The binder covers a patch of the target made mostly of β-strands and their connecting loops, where exposed aromatic and aliphatic side chains lie among scattered charges. The target is a PEP-CTERM protein-sorting domain-containing protein from Chroococcales, and its sequence here may be only one domain. The binder is a helical miniprotein of 70 residues.

Target sequence: MMTGWQKISMITSGLALSLTVSPINSVQAAIIPYTFSGTIEFGDLTGESFSGSFNYDDSLLTGSGYEVVDVSDLELTFLGNTFTAVNGDSTPRVEFSEGNFLGLYYSVSSFNPEFSLLPGFSDVSDAKFAYIGSNDAGFGTVQYTVVPEPFTLLGTGTALGLGLLFKRKLKQK

Starting binder: MSRKQRYAKLALRGAIKMYGEPGADTREEKIEAARDFIEAAEEVLGLDPDAFTDDELAELLEEALEEAAQ

Predicted starting complex, target first:
Amino acid sequence: MMTGWQKISMITSGLALSLTVSPINSVQAAIIPYTFSGTIEFGDLTGESFSGSFNYDDSLLTGSGYEVVDVSDLELTFLGNTFTAVNGDSTPRVEFSEGNFLGLYYSVSSFNPEFSLLPGFSDVSDAKFAYIGSNDAGFGTVQYTVVPEPFTLLGTGTALGLGLLFKRKLKQK
Amino acid sequence: MSRKQRYAKLALRGAIKMYGEPGADTREEKIEAARDFIEAAEEVLGLDPDAFTDDELAELLEEALEEAAQ
């Protein structure tokens, strides 16, 4: 097959231009899907994982000042249990400062241990998962990942790359 | 309640569960206990104990003690 230049040009233009020409702000711009995860780093539950997902509607965000958006489709897994928005002490919400995503605010006091997702003050890298048990308390750092609907597989590749680098560093061979 | 106050109270509740009640009977003792606990949590939660007034520190500890007792 000697039409390599023709096939490359056709693939690039057909894939990149015709599929992405639709104004992105007119399709999925209002609904932003996220996943999050982490591991407890301090306390008796050190090493336990938590994870989850949610969506929020960005259509009312101005990009200025402190802003919050309520979330109704939160799912969180911790200690083998699944929690949703109705398990929270109040409606879960995402917080923003100057248009920057800071993380989720979500608290569950109906579980032992009780726990909270806490946004960062000025940077999402400061976001935490904290728990309070009967005689213990602890926390872990939260990693948030935006999951674009059309490019979910690309997010997986990044996570695998980081995982491979981490395994090499641990020298587990 | 401000975001900083919310996080500070959570830190104080956690400290009470881990270490027990501070035994702070006077207002001045409550202020100092709250400052010490928040200072210990400063690196984790990004809190600065000097960002709180003495009245705020005393109130946060009193609230944390009430909530931890429930």
């Amino acid at each position: 097959m000697m039409t390599g230049w023709q096939k490359i040009s056709m693939i690039t233009s057909g894939l990149a231009l015709s599929l992405t020409v639709s104004p992105i702000n007119s399709v999925q711009a209002a609904i932003i899907p996220y996943t999050f995860s982490g591991t407890i780093e301090f306390g008796d539950l050190t090493g336990e994982s938590f994870s989850g997902s949610f969506n929020y509607d960005d259509s009312l965000l101005t990009g200025s000042g402190y802003e919050v958006v309520d979330v109704s489709d939160l799912e969180l897994t911790f200690l083998g249990n699944t929690f949703t928005a109705v398990n929270g002490d109040s409606t879960p919400r995402v917080e923003f400062s100057e248009g920057n995503f800071l993380g989720l605010y979500y608290s569950v006091s109906s579980f032992n241990p009780e726990f909270s997702l806490l946004p960062g003050f000025s940077d999402v890298s400061d976001a935490k998962f904290a728990y309070i048990g009967s005689n213990d308390a602890g926390f872990g750092t939260v990693q948030y990942t935006v999951v674009p609907e059309p490019f979910t597989l690309l997010g997986t590749g990044t996570a695998l790359g980081l995982g491979l680098l981490f395994k090499r560093k641990l020298k587990q061979k | 309640m401000s975001r900083k106050q919310r996080y500070a109270k959570l830190a104080l509740r956690g400290a009470i569960k881990m270490y027990g009640e501070p035994g702070a009977d006077t207002r001045e003792e409550k202020i100092e206990a709250a400052r010490d606990f928040i200072e210990a949590a400063e690196e984790v939660l990004g809190l600065d104990p000097d960002a709180f007034t003495d009245d705020e520190l005393a109130e946060l500890l009193e609230e944390a003690l009430e909530e931890a007792a429930q």

All structures and binding effects here are computed estimates that experiments have yet to confirm.

At the start, the binder's first helix makes most of the contacts, running from the target's Tyr66 and Phe121, past Leu118 and Ile132, to Phe42. The end of the second helix and the following loop add contacts with the target's Lys128, Phe139 and Phe121. Each variant is made from the template, the best design so far, and compared with it. Changed residues always belong to the binder.

## Variant 1: Arg13→Phe, Met18→Phe, Gly46→Ser

In the first helix, Arg13 forms a salt bridge with the target's Glu114 and rests on Ile132, while Met18 lies against the target's Phe42, Asp136 and Ala137. Gly46, in the loop, grazes the target's Phe121. If you make these changes, predicted binding goes down sharply.

No reliable bound structure emerges. Phenylalanine cannot keep the salt bridge and may fit poorly in place of flexible methionine, but the effects cannot be separated. The template stays.

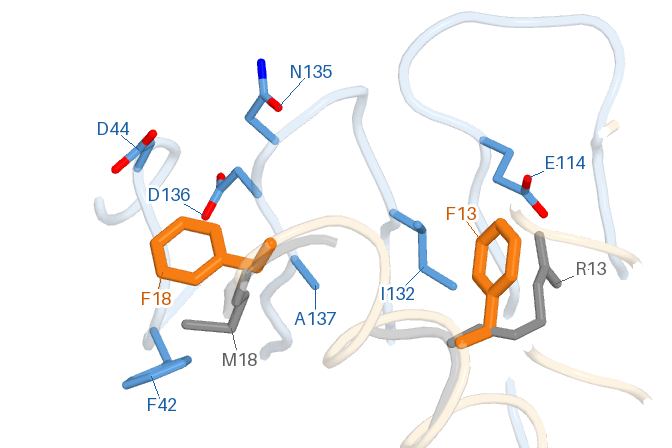
Met18→Phe and Arg13→Phe laid onto the template's pose, with old side chains gray, new ones orange, and target residues, including Phe42, Glu114 and Ile132, blue. Only one of the repeated predictions is pictured each time, with dashes for its possible hydrogen bonds; the discussion ignores those that don't recur across predictions.

## Variant 2: Ala11→Leu, Lys17→Arg, Asp55→Glu

Lys17 leans on the target's Ile132. Ala11, in the first helix, and Asp55, in the third, have no lasting contact with the target. In this variant, the modelled bond with the target is weaker than in the template.

The binder's placement is uncertain, so contacts offer no explanation. The larger leucine might disturb the binder's own packing. None of the changes is kept.

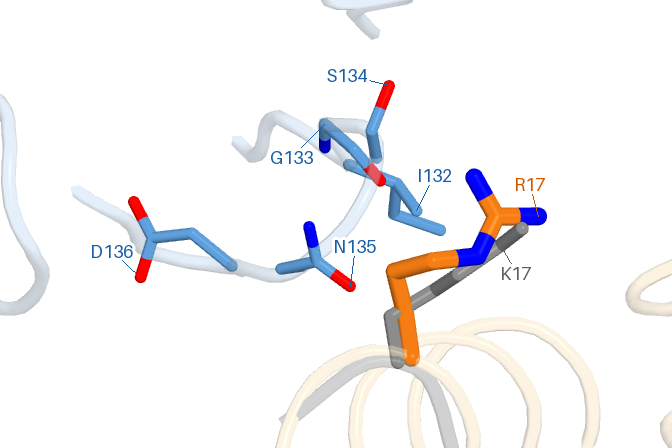
Lys17→Arg laid onto the template's pose, near the target's Ile132, Asn135 and Asp136.

## Variant 3: Arg3→Leu

Near the start of the first helix, Arg3 packs against the target's Tyr66 and Phe121, pairs with Glu95, and hydrogen-bonds to the backbone of Gly120 and Phe121. If leucine is engineered in, the target is predicted to find the binder an essentially unchanged partner.

Leu3 lies on the target's Pro119 and Phe121. The binder's Tyr7 also picks up the target's Lys128, and its Leu45 picks up Phe139. Nonpolar packing seems to compensate for the lost polar bonds. The template keeps Arg3.

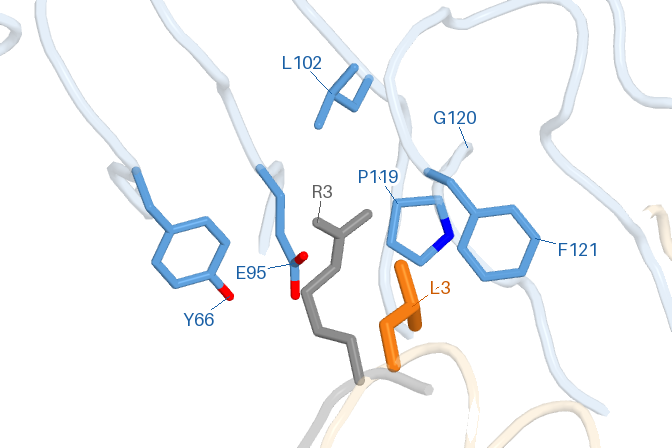
Arg3→Leu among the target's Tyr66, Glu95, Pro119 and Phe121.

## Variant 4: Tyr7→Arg

One helical turn along, Tyr7 sits against the target's Leu118, Pro119 and Phe121 and hydrogen-bonds to the Pro119 backbone. The computed expectation is that Tyr7→Arg greatly strengthens binding.

Arg7 still packs on Leu118 and Phe121, and it now bonds to the backbone of both Pro119 and Asp126. The binder's Leu45 gains the target's Phe139, while Arg3 gives up its bond to Gly120. Arginine probably suits this site because its hydrocarbon stem covers the nonpolar residues while its broad guanidinium tip donates hydrogen bonds in several directions. This variant becomes the template.

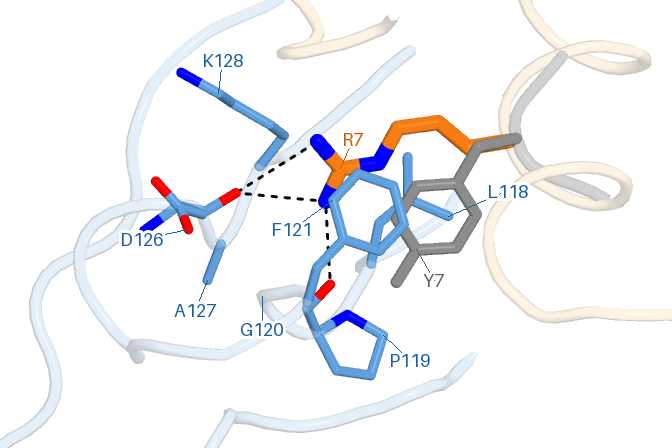
Tyr7→Arg beside the target's Leu118, Pro119, Phe121 and Asp126.

## Variant 5: Arg6→Ser, Arg7→Tyr, Leu45→Met

Arg6 packs on the target's Tyr105 and pairs with Glu95, close to the like-charged Arg93. Arg7 links the target's Pro119 and Asp126 backbones, and Leu45, in the second helix, touches the target's Lys128 and Phe139. If you make these substitutions, computed binding falls a long way.

Ser6 has no stable contact, Tyr7 lacks the Asp126 bond, and Met45 only brushes the target. Arg3 regains its bond to the target's Gly120. Undoing the previous change probably explains part of the drop, and the other losses may add to it. The template stays.

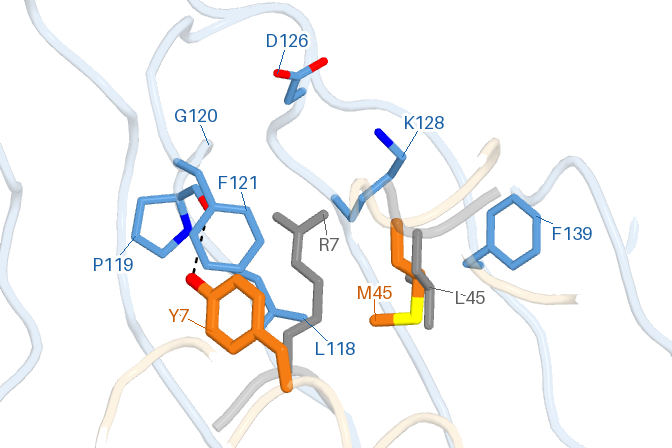
Arg7→Tyr and Leu45→Met near the target's Phe121, Asp126, Lys128 and Phe139.

## Variant 6: Arg7→Lys

Arg7 lies across the target's Leu118 and Phe121, with its backbone partners at Pro119 and Asp126. In the lysine variant, the predicted bond with the target is much weaker than in the template.

The model cannot place this binder with confidence. Positive charge alone appears insufficient, perhaps because lysine's compact amino group cannot span the acceptors that guanidinium reaches. Arg7 is retained.

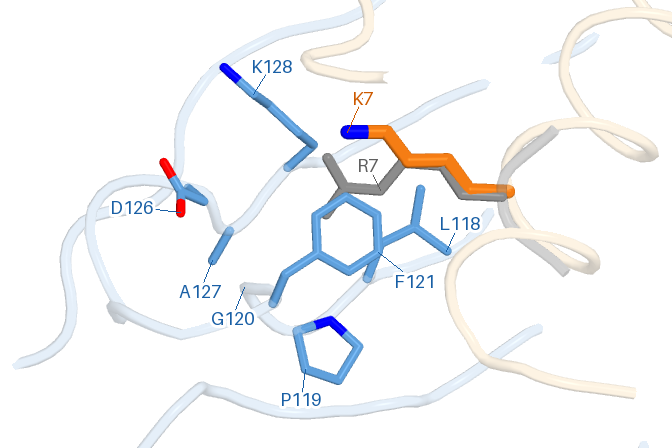
Arg7→Lys laid onto the template's pose, near the target's Leu118, Phe121 and Asp126.

## Variant 7: Arg7→Lys, Leu10→Ile, Lys17→Arg

Arg7 bonds to the target's backbone, Leu10 sits mid-helix on the target's Leu118 and Ile132, and Lys17 also touches Ile132. With these changes built in, the target is expected to find the binder a far looser partner.

No dependable pose results. Lys7 alone already gives a large predicted loss, so this says little about the other changes. The template stays.

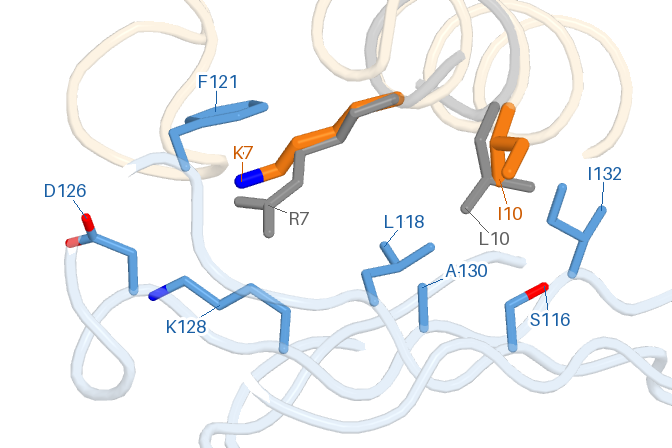
Leu10→Ile and Arg7→Lys laid onto the template's pose, near the target's Leu118, Asp126 and Ile132.

## Variant 8: Arg3→Ser

In the current template, Arg3 packs on the target's Tyr66 and Phe121 and bonds to the Phe121 backbone. My reading of the prediction is that Arg3→Ser weakens binding.

Ser3 touches only Phe121. It is probably too short to reach Tyr66 and offers little nonpolar surface in exchange. The change is dropped.

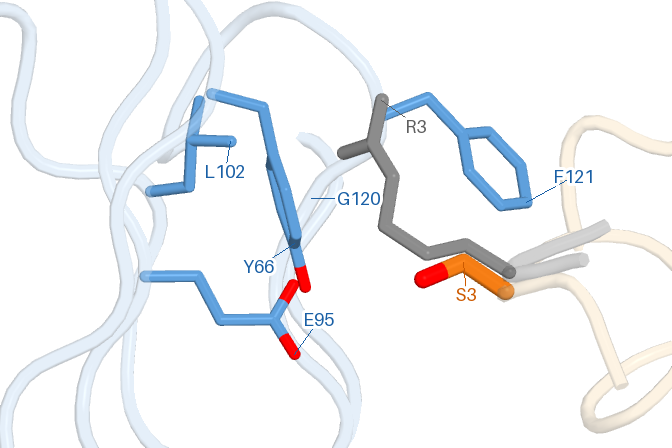
Arg3→Ser near the target's Tyr66 and Phe121.

## Variant 9: Arg3→Glu

This change reverses the charge of the residue lying against the target's Tyr66 and Phe121. If you make it, modelled binding goes down steeply.

Glu3 packs on the target's Pro119 and Phe121 but brings a negative charge close to Glu95, and repulsion is a likely cost. The binder's Leu47 also loses Phe121, although Arg7 gains contact with the target's Lys128. Arg3 stays.

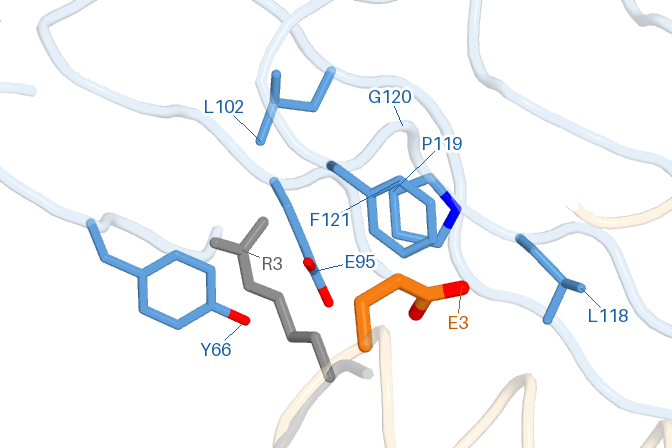
Arg3→Glu near the target's Glu95, Pro119 and Phe121.

## Variant 10: Arg3→Asp, Arg13→Lys, Lys17→Arg

Arg3 touches the target's Tyr66 and Phe121, Arg13 pairs with the target's Glu114, and both Arg13 and Lys17 lean on Ile132. In this variant, the computed bond is far weaker than in the template.

The bound arrangement is unresolved. Aspartate is both short and acidic, traits that fared poorly in Ser3 and Glu3, but the other swaps may contribute. None is carried forward.

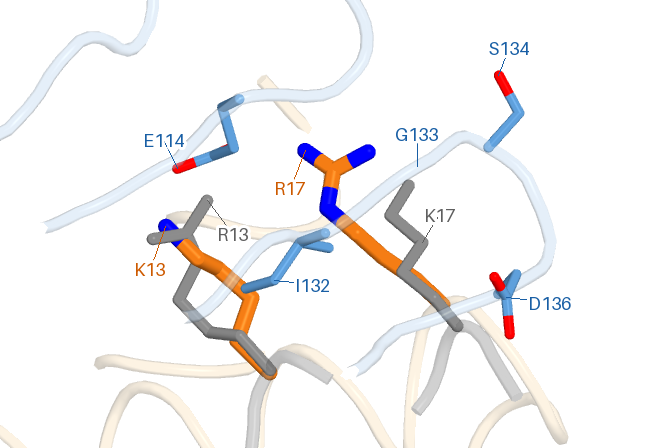
Lys17→Arg and Arg13→Lys laid onto the template's pose, near the target's Glu114 and Ile132.

## Variant 11: Arg3→Phe, Arg7→Gln, Met18→Val

Arg3 and Arg7 both pack on the target's Phe121 and bond to nearby backbone, while Met18 now rests on the target's Asp136 and Ala137. If these changes are engineered in, the model expects the target to find a much looser partner.

There is no trustworthy structure to inspect. Glutamine lacks arginine's reach and charge, which makes position 7 a plausible but unproven cause. The template stays.

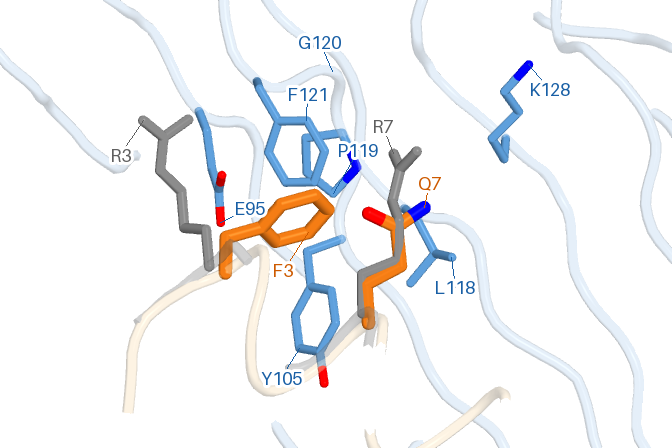
Arg3→Phe and Arg7→Gln laid onto the template's pose, near the target's Glu95, Pro119 and Phe121.

## Variant 12: Arg3→Thr

Threonine replaces the arginine that spans the target's Tyr66 and Phe121. My expectation from the model is that this weakens binding severely.

Thr3 keeps only the Phe121 packing. Farther away, the binder's Val44 loses its backbone hydrogen bond to the target's Lys128, and Leu47 slips off Phe121. A short, β-branched residue may shift how the whole binder sits. Arg3 is kept.

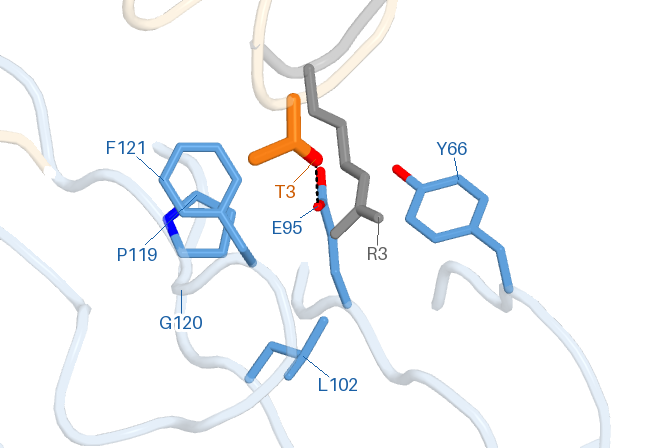
Arg3→Thr near the target's Tyr66, Pro119 and Phe121.

## Variant 13: Arg3→Gln, Arg13→Ser, Leu47→Phe

Arg3 and the loop residue Leu47 both contact the target's Phe121, and Arg13 holds the salt bridge to Glu114. If you make these changes, predicted binding drops heavily.

The binder finds no convincing position. Serine cannot form the salt bridge, and a ring at position 47 may crowd Phe121, though neither change is tested alone. The template stays.

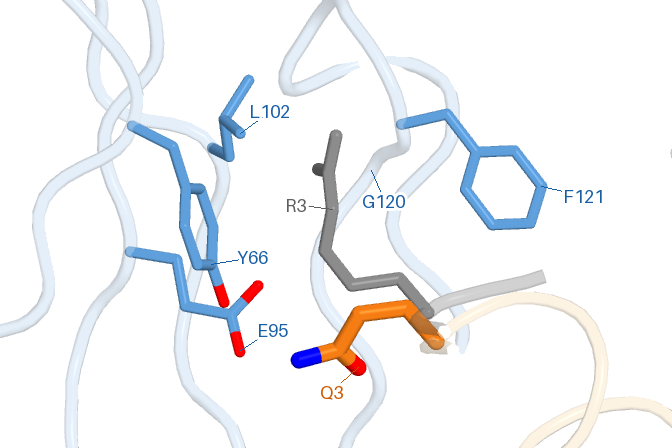
Arg3→Gln laid onto the template's pose, near the target's Tyr66, Glu95 and Phe121.

## Variant 14: Lys4→Ile, Leu10→Ile, Leu47→Tyr

Lys4 and Leu47 pack against the target's Phe121, while Leu10 covers the target's Leu118 and Ile132. In this variant, the expected bond with the target is much weaker than in the template.

The pose is too uncertain to explain the loss. β-branching in the helix and extra bulk in the loop are both possible causes. The changes are discarded.

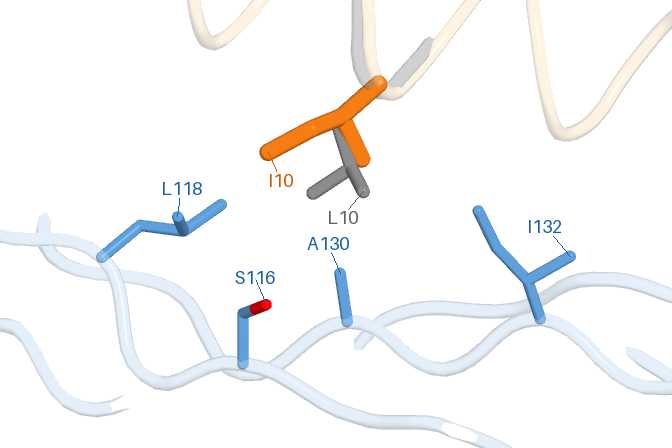
Leu10→Ile laid onto the template's pose, near the target's Leu118, Ala130 and Ile132.

## Variant 15: Arg3→Met, Lys17→Pro, Gly46→Asn

Arg3 lies on the target's Tyr66 and Phe121, Lys17 touches Ile132, and Gly46 only skims Phe121. With these changes engineered in, the target is predicted to find the binder a tighter partner.

Met3 packs on the target's Tyr66, Pro119 and Phe121, and Pro17 meets Asn135. Asn46 packs on Phe121 and Asp126 and hydrogen-bonds to the latter. The binder's Arg7 leaves the target's Leu118 but gains a salt bridge with Asp126, and Leu10 adds the target's Ala130.

Methionine plausibly combines arginine's reach with leucine's nonpolar character, while asparagine supplies a polar side chain where glycine had none. Proline often strains a helix but seems tolerated here. No single change can take the credit, and all pass into the new template.

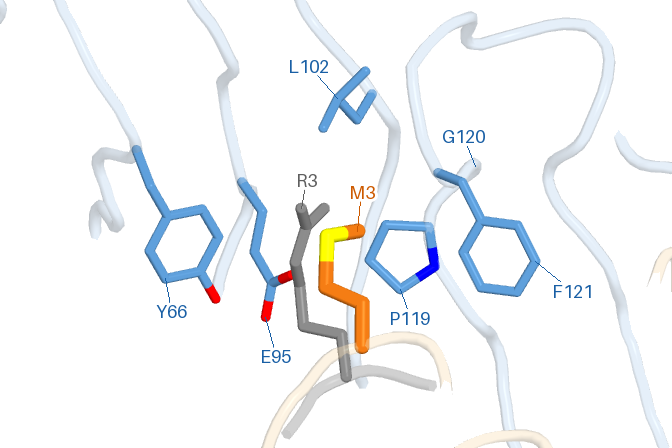
Arg3→Met among the target's Tyr66, Pro119 and Phe121.

## Variant 16: Leu47→Thr

Leu47 packs on the target's Phe121, next to the binder's new Asn46. My reading of the computation is that Leu47→Thr greatly weakens binding.

Thr47 makes no lasting contact, and Asn46 loses both its packing and its hydrogen bond with the target's Asp126. Leucine probably holds the loop against Phe121 and so positions its neighbor. The template keeps Leu47.

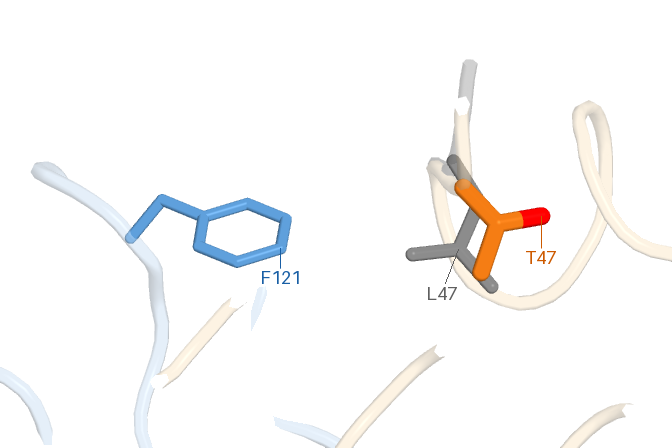
Leu47→Thr beside the target's Phe121.

## The final design

The best design is variant 15, which carries Arg3→Met, Tyr7→Arg, Lys17→Pro and Gly46→Asn. Its interface is modelled with confidence, and its predicted binding is far better than that of the starting binder.

Final binder: MSMKQRRAKLALRGAIPMYGEPGADTREEKIEAARDFIEAAEEVLNLDPDAFTDDELAELLEEALEEAAQ

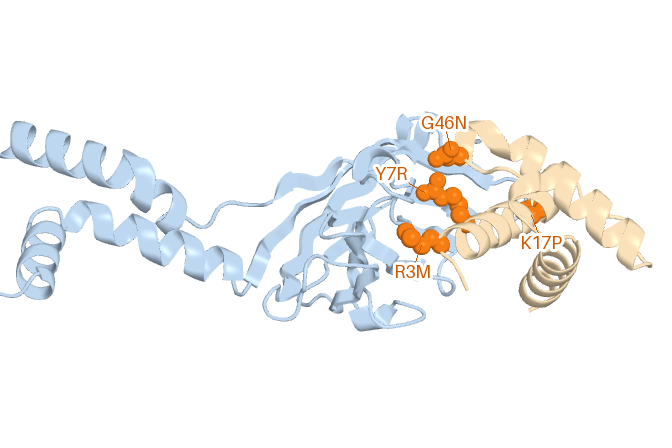
The final complex, with the target pale blue, the binder pale orange, and side chains that differ from the start as orange spheres.

## What this target wants

The predictions favor a binder that surrounds the target's Phe121, here with Met3, Lys4, Arg7, Asn46 and Leu47, and offers polar partners to Asp126. The clearest preference is for arginine at binder position 7, where it bonds to the target's Pro119 and Asp126. Position 3 favors a side chain with substantial hydrocarbon length, such as methionine, arginine or leucine. Position 47 favors leucine, which appears to support the hydrogen-bonding Asn46.

Other contacts persist in the best model but are not tested singly. The binder's Arg6 and Arg13 pair with the target's Glu95 and Glu114, and Leu10 covers Leu118, Ala130 and Ile132. Pro17 and Met18 meet the target's loop around Asn135 and Asp136, while Val44 and Leu45 rest on Phe139.

The predictions argue against lysine or tyrosine at position 7, short polar or acidic residues at position 3, and threonine at position 47. Aromatic residues at positions 13, 18 and 47, isoleucine at 10 and arginine at 17 appear only in combinations with weaker predicted binding, so they call for caution without being ruled out.